# An antibody Fv against ribosomal protein uL24

The binder covers a patch of Bacillus subtilis uL24, a protein of the large ribosomal subunit, where strands bearing methionine and leucine meet loops rich in lysine. All structures and binding effects described here are computed predictions, not laboratory measurements.

Target: MHVKKGDKVMVISGKDKGKQGTILAAFPKKDRVLVEGVNMVKKHSKPTQANPQGGISNQEAPIHVSNVMPLDPKTGEVTRVGYKVEDGKKVRVAKKSGQVLDK

Starting Fv: VH: QVQLVQSGAEVKKPGASVKVSCKASGYTITINVIHWVRQAPGQGLEWMGRINTFYGITKYAPRLQDRVTMTRDTSTSTVYMELSSLRSEDTAVYYCARLGTQKILPEFAKSYWGQGTTVTVSS VL: DVVMTQSPLSLPVTLGQPASISCKSSQSLVDSDGDTRLNWFQQRPGQSPRRLIYKVSNRDSGVPDRFSGSGSGTDFTLKISRVEAEDVGVYYCMQMSLEPSTFGQGTRLEIK

Structure prediction before any mutation:
């Protein structure tokens, strides 16, 4: 999977196309990600001791990883992911600019 | 609908600092990369640097890097350019600009310039 | 720094005639993916700059089709097929392929 938690991405297809957000979670085995503010759904919570009234909340639902691309920090455009070795570790870079995507 | 609105004109003495604001309006547009460009009276355009507001990452022109700082406040969709140790040659109109080239949506392949902020440095 | 050299610096043109502005860079502007981030801007008297062309040849929305950009590598051209009175102003090329980004000196277009 070319993206991971913490990446700043743009949605490039589907109903949320053009939205930008941070990856909240990645599910590599299902090729899915959660992106902040993207694919919002309603979740019904049953009453609990900590929240005795329960309720309805808005939450992100997973989207297929093919619907997102990382943002290049230099150009602000979507980018493919490249790799280089830095300080003995493989790090991800924006392919066109070489800007490091890993922190 | 998208506009970049800059703060008002400033008069400063040599050695002072100036901080110019640039506020984006347009609810659906996330500022991604903002450039700062200045123009001395009767002169051409000079690139000062850029800030990526999403990453919080900056790049400055080497001639200015010791004196310029660019910051952002994502909650107000505002970027700032601060120039310190002002000299008379810093007298100029200062512009912020979004120079988008992303064709995923039409608004991301558009450009927007602020109206300019005149900074006058005189003794 | 990449030096951008425009010619001519002053361009008097008869209304309705074509105009051409050259911009040359001190080094290639082609990046590893083949993109060339060469822009053209127009600044009318008393106004903020306005982008006309990005990535060599792409017109911004709202820019008349009488404006066209071309070129590659180090040599770039802005053409106006038929100059109109509203085209008076200063034209700048700008490269954004290599940092620091740099502008040409400007070409002042005037009506004869």
């Amino acid at each position: 999977m070319h993206v991971k938690k913490g990446d700043k991405v743009m949605v490039i297809s589907g109903k949320d196309k053009g939205k930008q957000g941070t990856i909240l979670a990645a599910f590599p085995k299902k090729d899915r990600v959660l992106v902040e503010g993207v694919n919002m759904v309603k979740k019904h919570s049953k009453p609990t001791q900590a929240n005795p009234q329960g309720g309805i909340s808005n939450q992100e639902a997973p989207i297929h990883v093919s619907n997102v691309m990382p943002l290049d920090p230099k150009t602000g455009e979507v980018t493919r992911v490249g790799y280089k070795v830095e300080d003995g570790k493989k790090v991800r870079v924006a392919k066109k600019s070489g800007q490091v995507l890993d922190k | 609908q998208v506009q970049l609105v800059q703060s008002g004109a400033e008069v400063k003495k040599p050695g002072a600092s100036v901080k110019v604001s640039c506020k984006a309006s347009g609810y659906t547009i996330t500022i991604n990369v903002i450039h700062w460009v200045r123009q001395a009276p009767g002169q051409g355009l000079e690139w000062m640097g850029r800030i990526n507001t999403f990453y919080g990452i900056t790049k400055y022109a080497p001639r200015l890097q010791d004196r310029v700082t660019m910051t952002r406040d994502t909650s107000t969709s505002t970027v700032y350019m601060e120039l310190s140790s002002l000299r008379s040659e810093d007298t100029a109109v200062y512009y912020c600009a979004r120079l988008g080239t992303q064709k995923i949506l039409p608004e991301f392949a558009k450009s927007y310039w602020g109206q300019g902020t005149t900074v006058t440095v005189s003794s | 720094d990449v030096v951008m050299t425009q010619s001519p610096l002053s361009l008097p043109v008869t209304l309705g005639q074509p105009a051409s502005i050259s911009c040359k860079s001190s080094q290639s502007l082609v990046d590893s993916d083949g993109d060339t981030r060469l822009n053209w801007f127009q600044q009318r008297p008393g106004q903020s700059p306005r982008r006309l062309i990005y990535k060599v040849s792409n017109r911004d929305s709202g820019v008349p089709d009488r404006f066209s950009g071309s070129g590659s590598g180090t040599d770039f051209t802005l053409k106006i097929s038929r100059v109109e009175a509203e085209d008076v102003g200063v034209y700048y090329c700008m490269q954004m392929s290599l940092e620091p980004s740099t502008f040409g000196q400007g070409t002042r277009l005037e009506i004869k």

Binder residues are marked HC (heavy chain) or LC (light chain), and unmarked residues belong to the target. Numbering is sequential along each chain, without an antibody scheme. Each variant is built from, and compared with, the best design so far, called the parent sequence.

## CDR-H3, CDR-H1 and CDR-L1

If the binder has leucine in place of HC Ile104 and asparagine in place of LC Asp31, the complex is predicted to form less readily. In the parent sequence, HC Ile104 rests against Met10, Ile12 and Lys17, while LC Asp31 has no lasting target contact. The variant cannot be placed reliably, so contacts do not explain the loss.

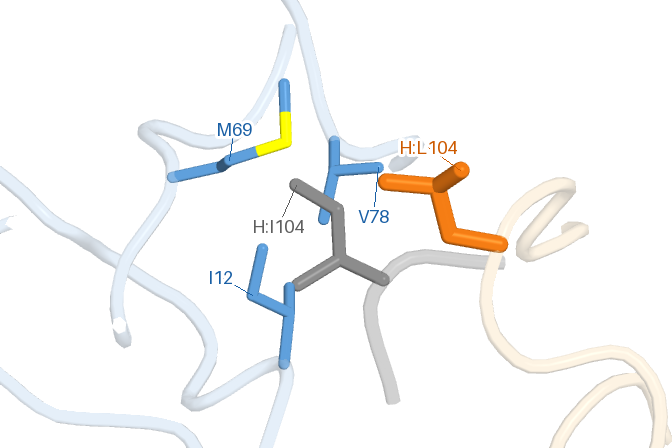
Leucine in place of HC Ile104 near Ile12, Met69 and Val78, with the old binder overlaid on the new pose, the old side chain gray, the new one orange and target residues blue. The close-ups each come from a single predicted structure, whose polar contacts are dashed; a bond that most other predictions lack is treated as absent in the text.

With glutamine in place of HC Asn32 and leucine in place of HC Val33, predicted affinity goes down sharply. Both original CDR-H1 residues graze the target, HC Asn32 at Gln20, Leu71 and Gly76, and HC Val33 from Pro73 to Gly76. There may be no room for both larger side chains, although the variant's pose is too uncertain to tell.

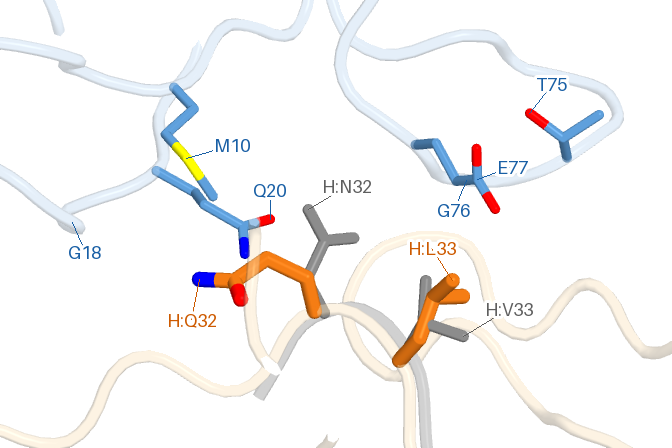
Glutamine in place of HC Asn32 and leucine in place of HC Val33, overlaid on the new pose near Gln20, Thr75 and Gly76.

If the binder takes on leucine in place of both HC Ile104 and HC Phe108, plus glutamate in place of LC Asp33, its engagement is expected to be greatly enhanced. HC Leu104 keeps the contacts with Met10, Ile12 and Lys17, and HC Leu108 stays on Met10 but gives up Gly18. LC Glu33, one methylene longer than aspartate, retains Lys96, reaches Lys95 and forms a salt bridge with Arg80. HC Thr30 also settles against Gln20. Better hydrophobic fit and longer reach may both contribute, and all three mutations carry forward.

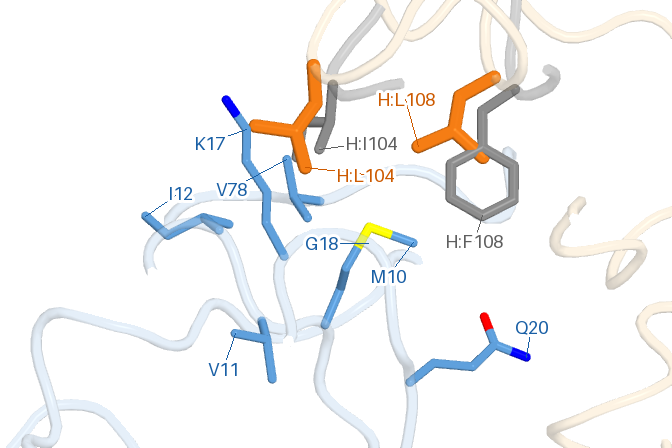
Leucine in place of HC Ile104 and HC Phe108, beside Met10, Ile12, Lys17 and Gly18.

## CDR-H2 at Lys8, Leu71 and Pro73

For aspartate in place of HC Phe54 with isoleucine in place of HC Leu104, the computed binding verdict is much worse. The HC Phe54 ring spans Lys8, Gln20, Gly21 and Leu71, whereas aspartate meets only Lys8, albeit through a salt bridge. HC Asn32 also loses hydrogen bonds to Gln20 and the Gly76 backbone. HC Ile104 adds Val78 to that position's contacts, which evidently does not compensate.

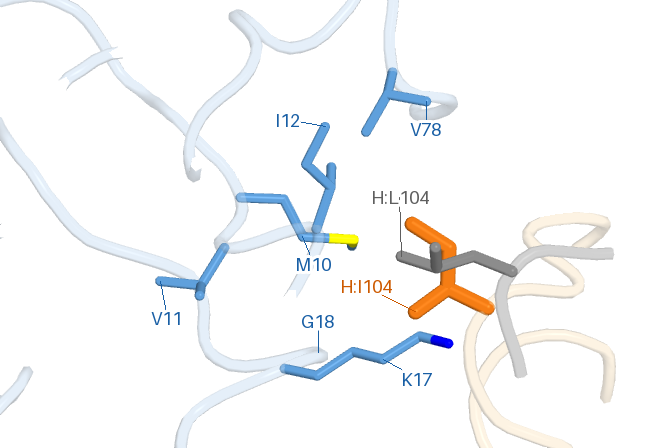
Isoleucine in place of HC Leu104, beside Met10, Ile12, Lys17 and Val78.

The verdict on aspartate in place of HC Phe54 alone is reduced predicted binding. Again only Lys8 remains in contact, and hydrogen bonds from HC Asn32 and HC Tyr55 disappear. A short, charged side chain probably cannot replace the ring's broad nonpolar face. The milder loss than in the previous variant suggests that leucine suits HC position 104 better than isoleucine in this background.

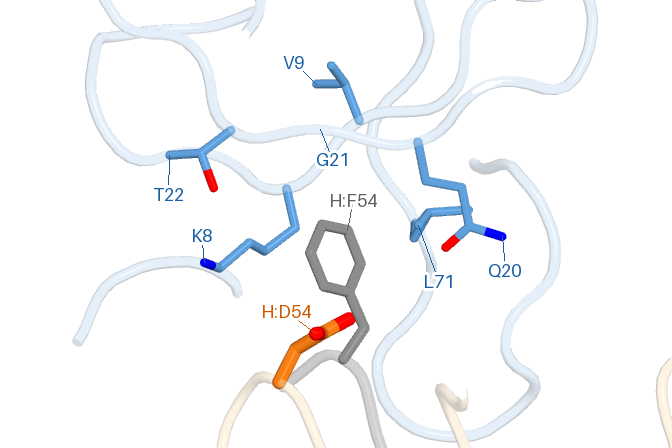
Aspartate in place of HC Phe54, with Lys8, Gln20, Gly21 and Leu71.

There is reason to expect that glutamine in place of HC Ile57 makes binding slightly stronger. Isoleucine only brushes Pro73, while glutamine lies against it, perhaps because the longer, flexible side chain reaches the ring more easily. This mutation joins the parent sequence.

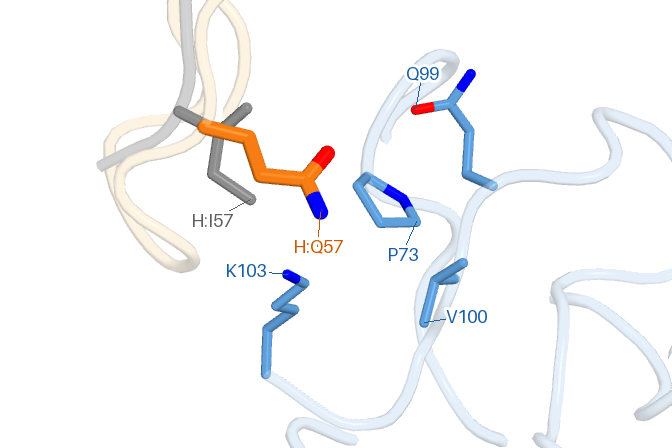
Glutamine in place of HC Ile57, with Pro73, Gln99 and Val100.

## CDR-L3 and the loops facing Lys17, Gln20 and Glu77

If the binder has glutamate in place of LC Leu98, the complex is predicted to form about as readily. Either side chain makes only glancing contact with Lys74, and the new charge finds no salt bridge. Heavy-chain contacts appear with Met10, Val100 and Leu101, while LC Glu33 loses its bridge to Arg80, so the effects may cancel. The parent sequence stays.

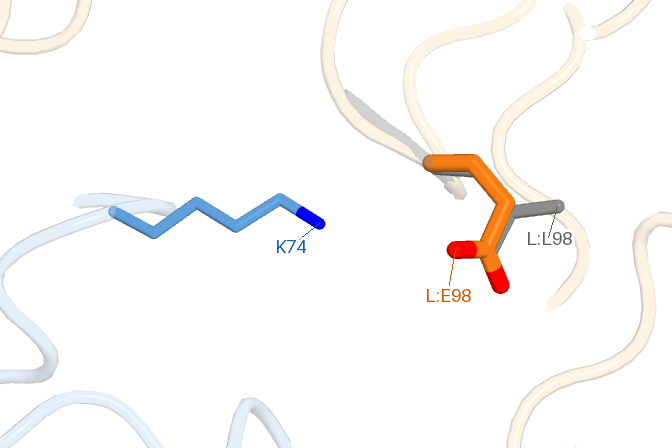
Glutamate in place of LC Leu98, near Lys74.

With valine in place of HC Asn32, phenylalanine in place of HC Leu105 and alanine in place of LC Ser32, modelled affinity goes down. HC Phe105 extends its position's contact from Lys17 to Met10 and Gly18. However, HC Val32 cannot make asparagine's hydrogen bond to Gln20, and LC Ala32 loses a faint contact with Lys95 and Lys96. HC Phe54 also leaves Gln20 and Gly21, and HC Tyr55 loses its bond to the Leu71 backbone. These losses plausibly outweigh the added packing.

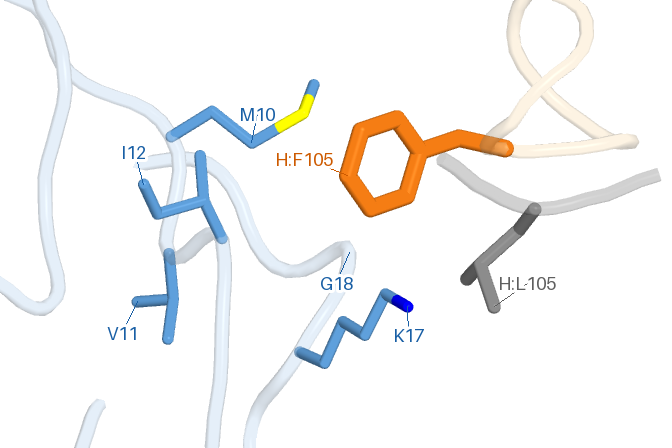
Phenylalanine in place of HC Leu105, beside Met10, Lys17 and Gly18.

If the binder takes on phenylalanine in place of HC Ile29, aspartate in place of HC Gly56 and alanine in place of HC Thr101, its engagement is expected to be severely impaired. HC Phe29 gains contacts from Gly18 to Gln20, HC position 56 remains without a steady partner, and HC Ala101 lacks the hydroxyl that bonds to Glu77. The binder shifts, taking HC Phe54 off Gln20, Gly21 and Leu71. Both the shift and the missing bond may matter, but no single mutation can be blamed.

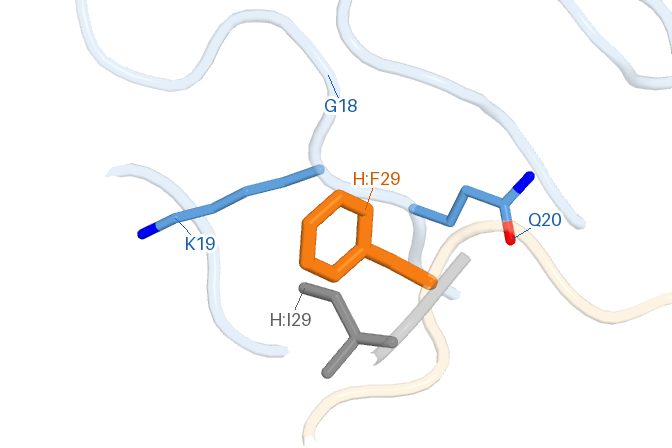
Phenylalanine in place of HC Ile29, with Gly18, Lys19 and Gln20.

## Contacts around Pro73, Lys74, Glu77 and Lys96

For serine in place of HC Asn52, methionine in place of HC Gln102 and aspartate in place of LC Glu99, the computed binding verdict is roughly steady. HC Ser52 still touches Pro73 but lacks asparagine's bond to its backbone. HC Met102 turns light contacts with Met10, Glu77 and Val78 into closer packing. LC Asp99 forms a salt bridge with Lys74, while LC Glu33 loses one with Arg80. Gains and losses seem to balance, and the mutations are not kept.

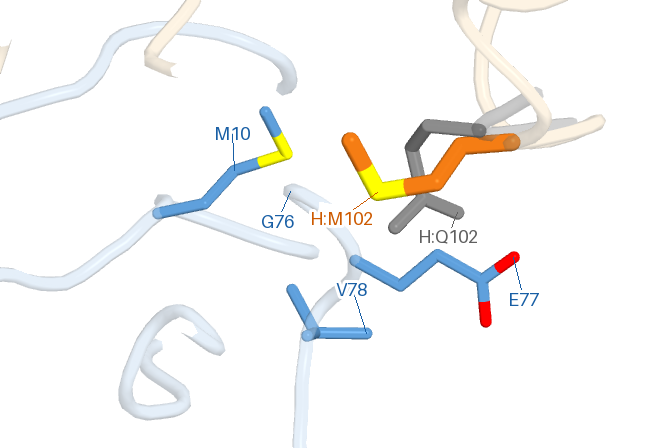
Methionine in place of HC Gln102, with Met10, Glu77 and Val78.

The verdict on isoleucine in place of HC Leu104, aspartate in place of LC Glu33 and tyrosine in place of LC Arg37 is greatly reduced predicted binding. HC Ile104 trades Met10 for Val78 and bonds to Lys17 through its own backbone. LC Asp33 bonds to the Lys96 backbone but has no bridge to Arg80, and LC Tyr37 offers Glu77 a hydrogen bond instead of a salt bridge. Poorer charge pairing and less cover for Met10 are both possible causes.

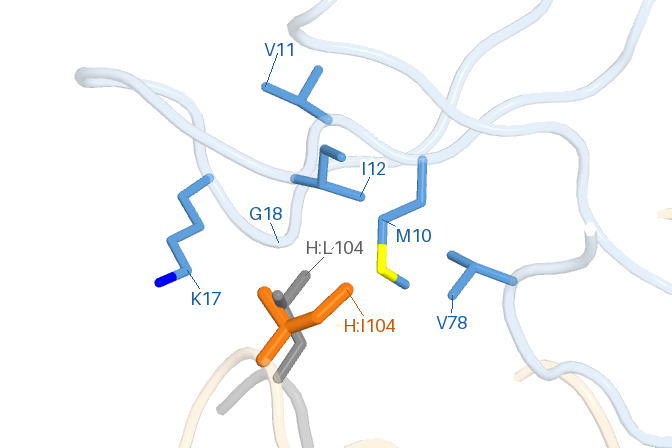
Isoleucine in place of HC Leu104, shown with Met10, Lys17 and Val78.

There is reason to expect that tryptophan in place of HC Ile29, with histidine in place of HC Tyr55, makes binding weaker. HC Trp29 gains contact with Gly18 and Lys19. HC His55 keeps tyrosine's contacts with Lys8, Leu71 and Pro73, including the backbone hydrogen bond. The contacts leave this loss unexplained.

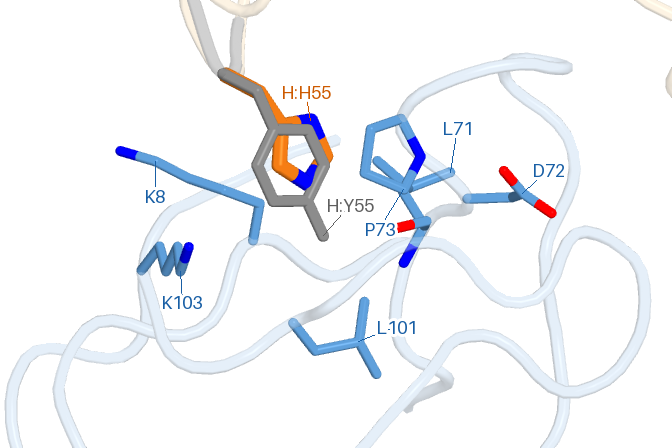
Histidine in place of HC Tyr55, beside Lys8, Leu71 and Pro73.

If the binder has aspartate in place of HC Arg50, phenylalanine in place of HC Asn52 and glutamate in place of HC Tyr55, the complex is predicted to form far less readily. In the parent sequence, all three hydrogen-bond to the target backbone, at Pro73 or Leu71. The variant has no dependable pose, but changing their charge and shape together probably dismantles that network.

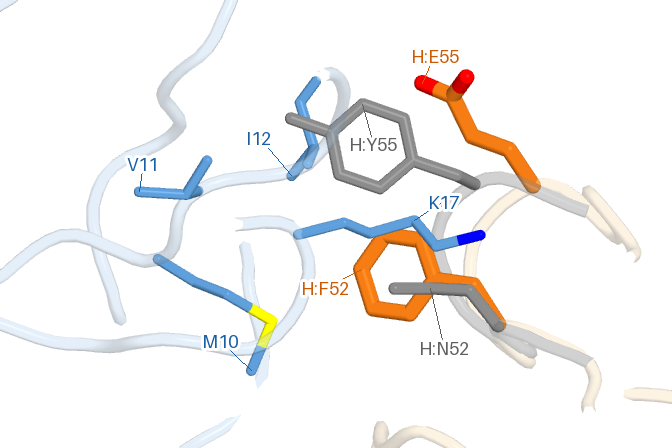
Phenylalanine in place of HC Asn52 and glutamate in place of HC Tyr55, overlaid on the new pose near Met10, Ile12 and Lys17.

With asparagine in place of LC Asp31 and aspartate in place of LC Glu99, predicted affinity goes up. LC Asn31 turns a marginal contact with Lys96 into a hydrogen bond to its backbone, and LC Asp99 makes a salt bridge with Lys74 where glutamate simply rests against it. Nearby, LC Asp35 loses its bridge to Lys96, but close like-charge pairings also vanish, between LC Asp35 and Glu77 and between LC Arg37 and Lys96. The charges may therefore be better arranged overall. Both mutations carry forward, though each appears earlier in a variant that brings no gain, so context seems to matter.

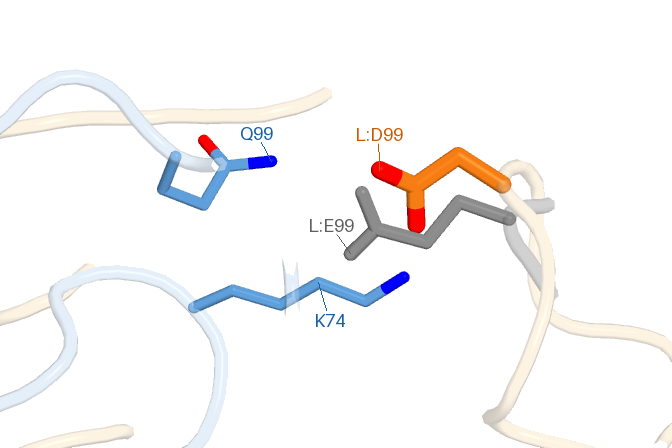
Aspartate in place of LC Glu99, with the target's Lys74 and Gln99.

If the binder takes on isoleucine in place of HC Gln57, glutamate in place of LC Asp35 and lysine in place of LC Arg37, its engagement is expected to be badly impaired. In the parent sequence, HC Gln57 touches Pro73, LC Asp35 touches Lys96, and LC Arg37 lies on Thr75 while pairing with Glu77. Charges are conserved, so side-chain geometry may be the problem, but there is no reliable pose to confirm this.

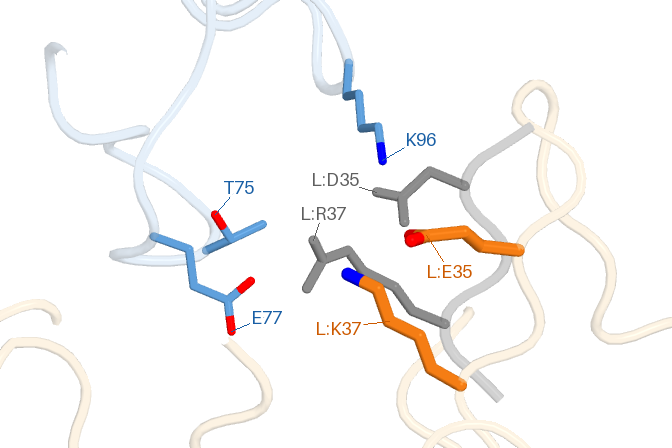
Glutamate in place of LC Asp35 and lysine in place of LC Arg37, with Thr75, Glu77 and Lys96.

## The whole interface

The best design carries HC Gln57, HC Leu104, HC Leu108, LC Asn31, LC Glu33 and LC Asp99. It is predicted to bind far better than the starting Fv, and its interface is modelled with confidence.

Best design: VH: QVQLVQSGAEVKKPGASVKVSCKASGYTITINVIHWVRQAPGQGLEWMGRINTFYGQTKYAPRLQDRVTMTRDTSTSTVYMELSSLRSEDTAVYYCARLGTQKLLPELAKSYWGQGTTVTVSS VL: DVVMTQSPLSLPVTLGQPASISCKSSQSLVNSEGDTRLNWFQQRPGQSPRRLIYKVSNRDSGVPDRFSGSGSGTDFTLKISRVEAEDVGVYYCMQMSLDPSTFGQGTRLEIK

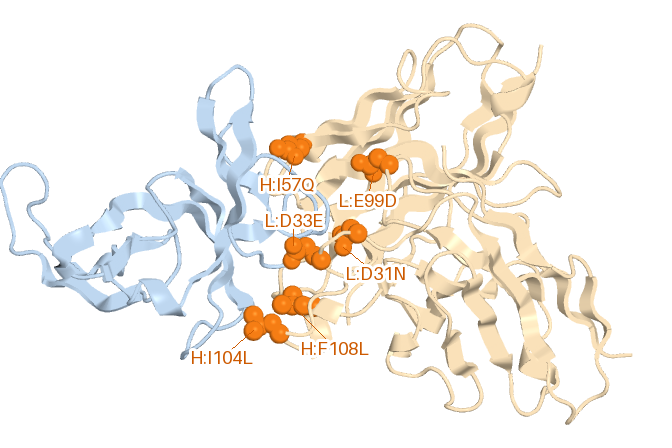
The final complex, with the target pale blue, the binder pale orange and side chains that differ from the start as orange spheres.

On the target's strands and adjoining loops, the predictions favor aromatic HC Phe54 and HC Tyr55 over Lys8 and Leu71, and aliphatic HC Leu104 and HC Leu108 over Met10. Around these they favor neutral polar side chains: HC Asn32 at Gln20, HC Asn52 and HC Gln57 at Pro73, and HC Thr101 at Glu77.

On the charged loops, the favored arrangement sets LC Arg37 and LC Lys55 against Glu77, LC Asp99 against Lys74, and LC Asn31 against the Lys96 backbone. LC Glu33 lies along Lys95 and Lys96, although its Arg80 bridge is absent from the final model.

The predictions argue against aspartate at HC position 54. With less certainty, because the mutations come in groups, they also disfavor large aromatics at HC position 29, replacing HC Asn32 or LC Arg37, and changing several CDR-H2 hydrogen-bond donors at once.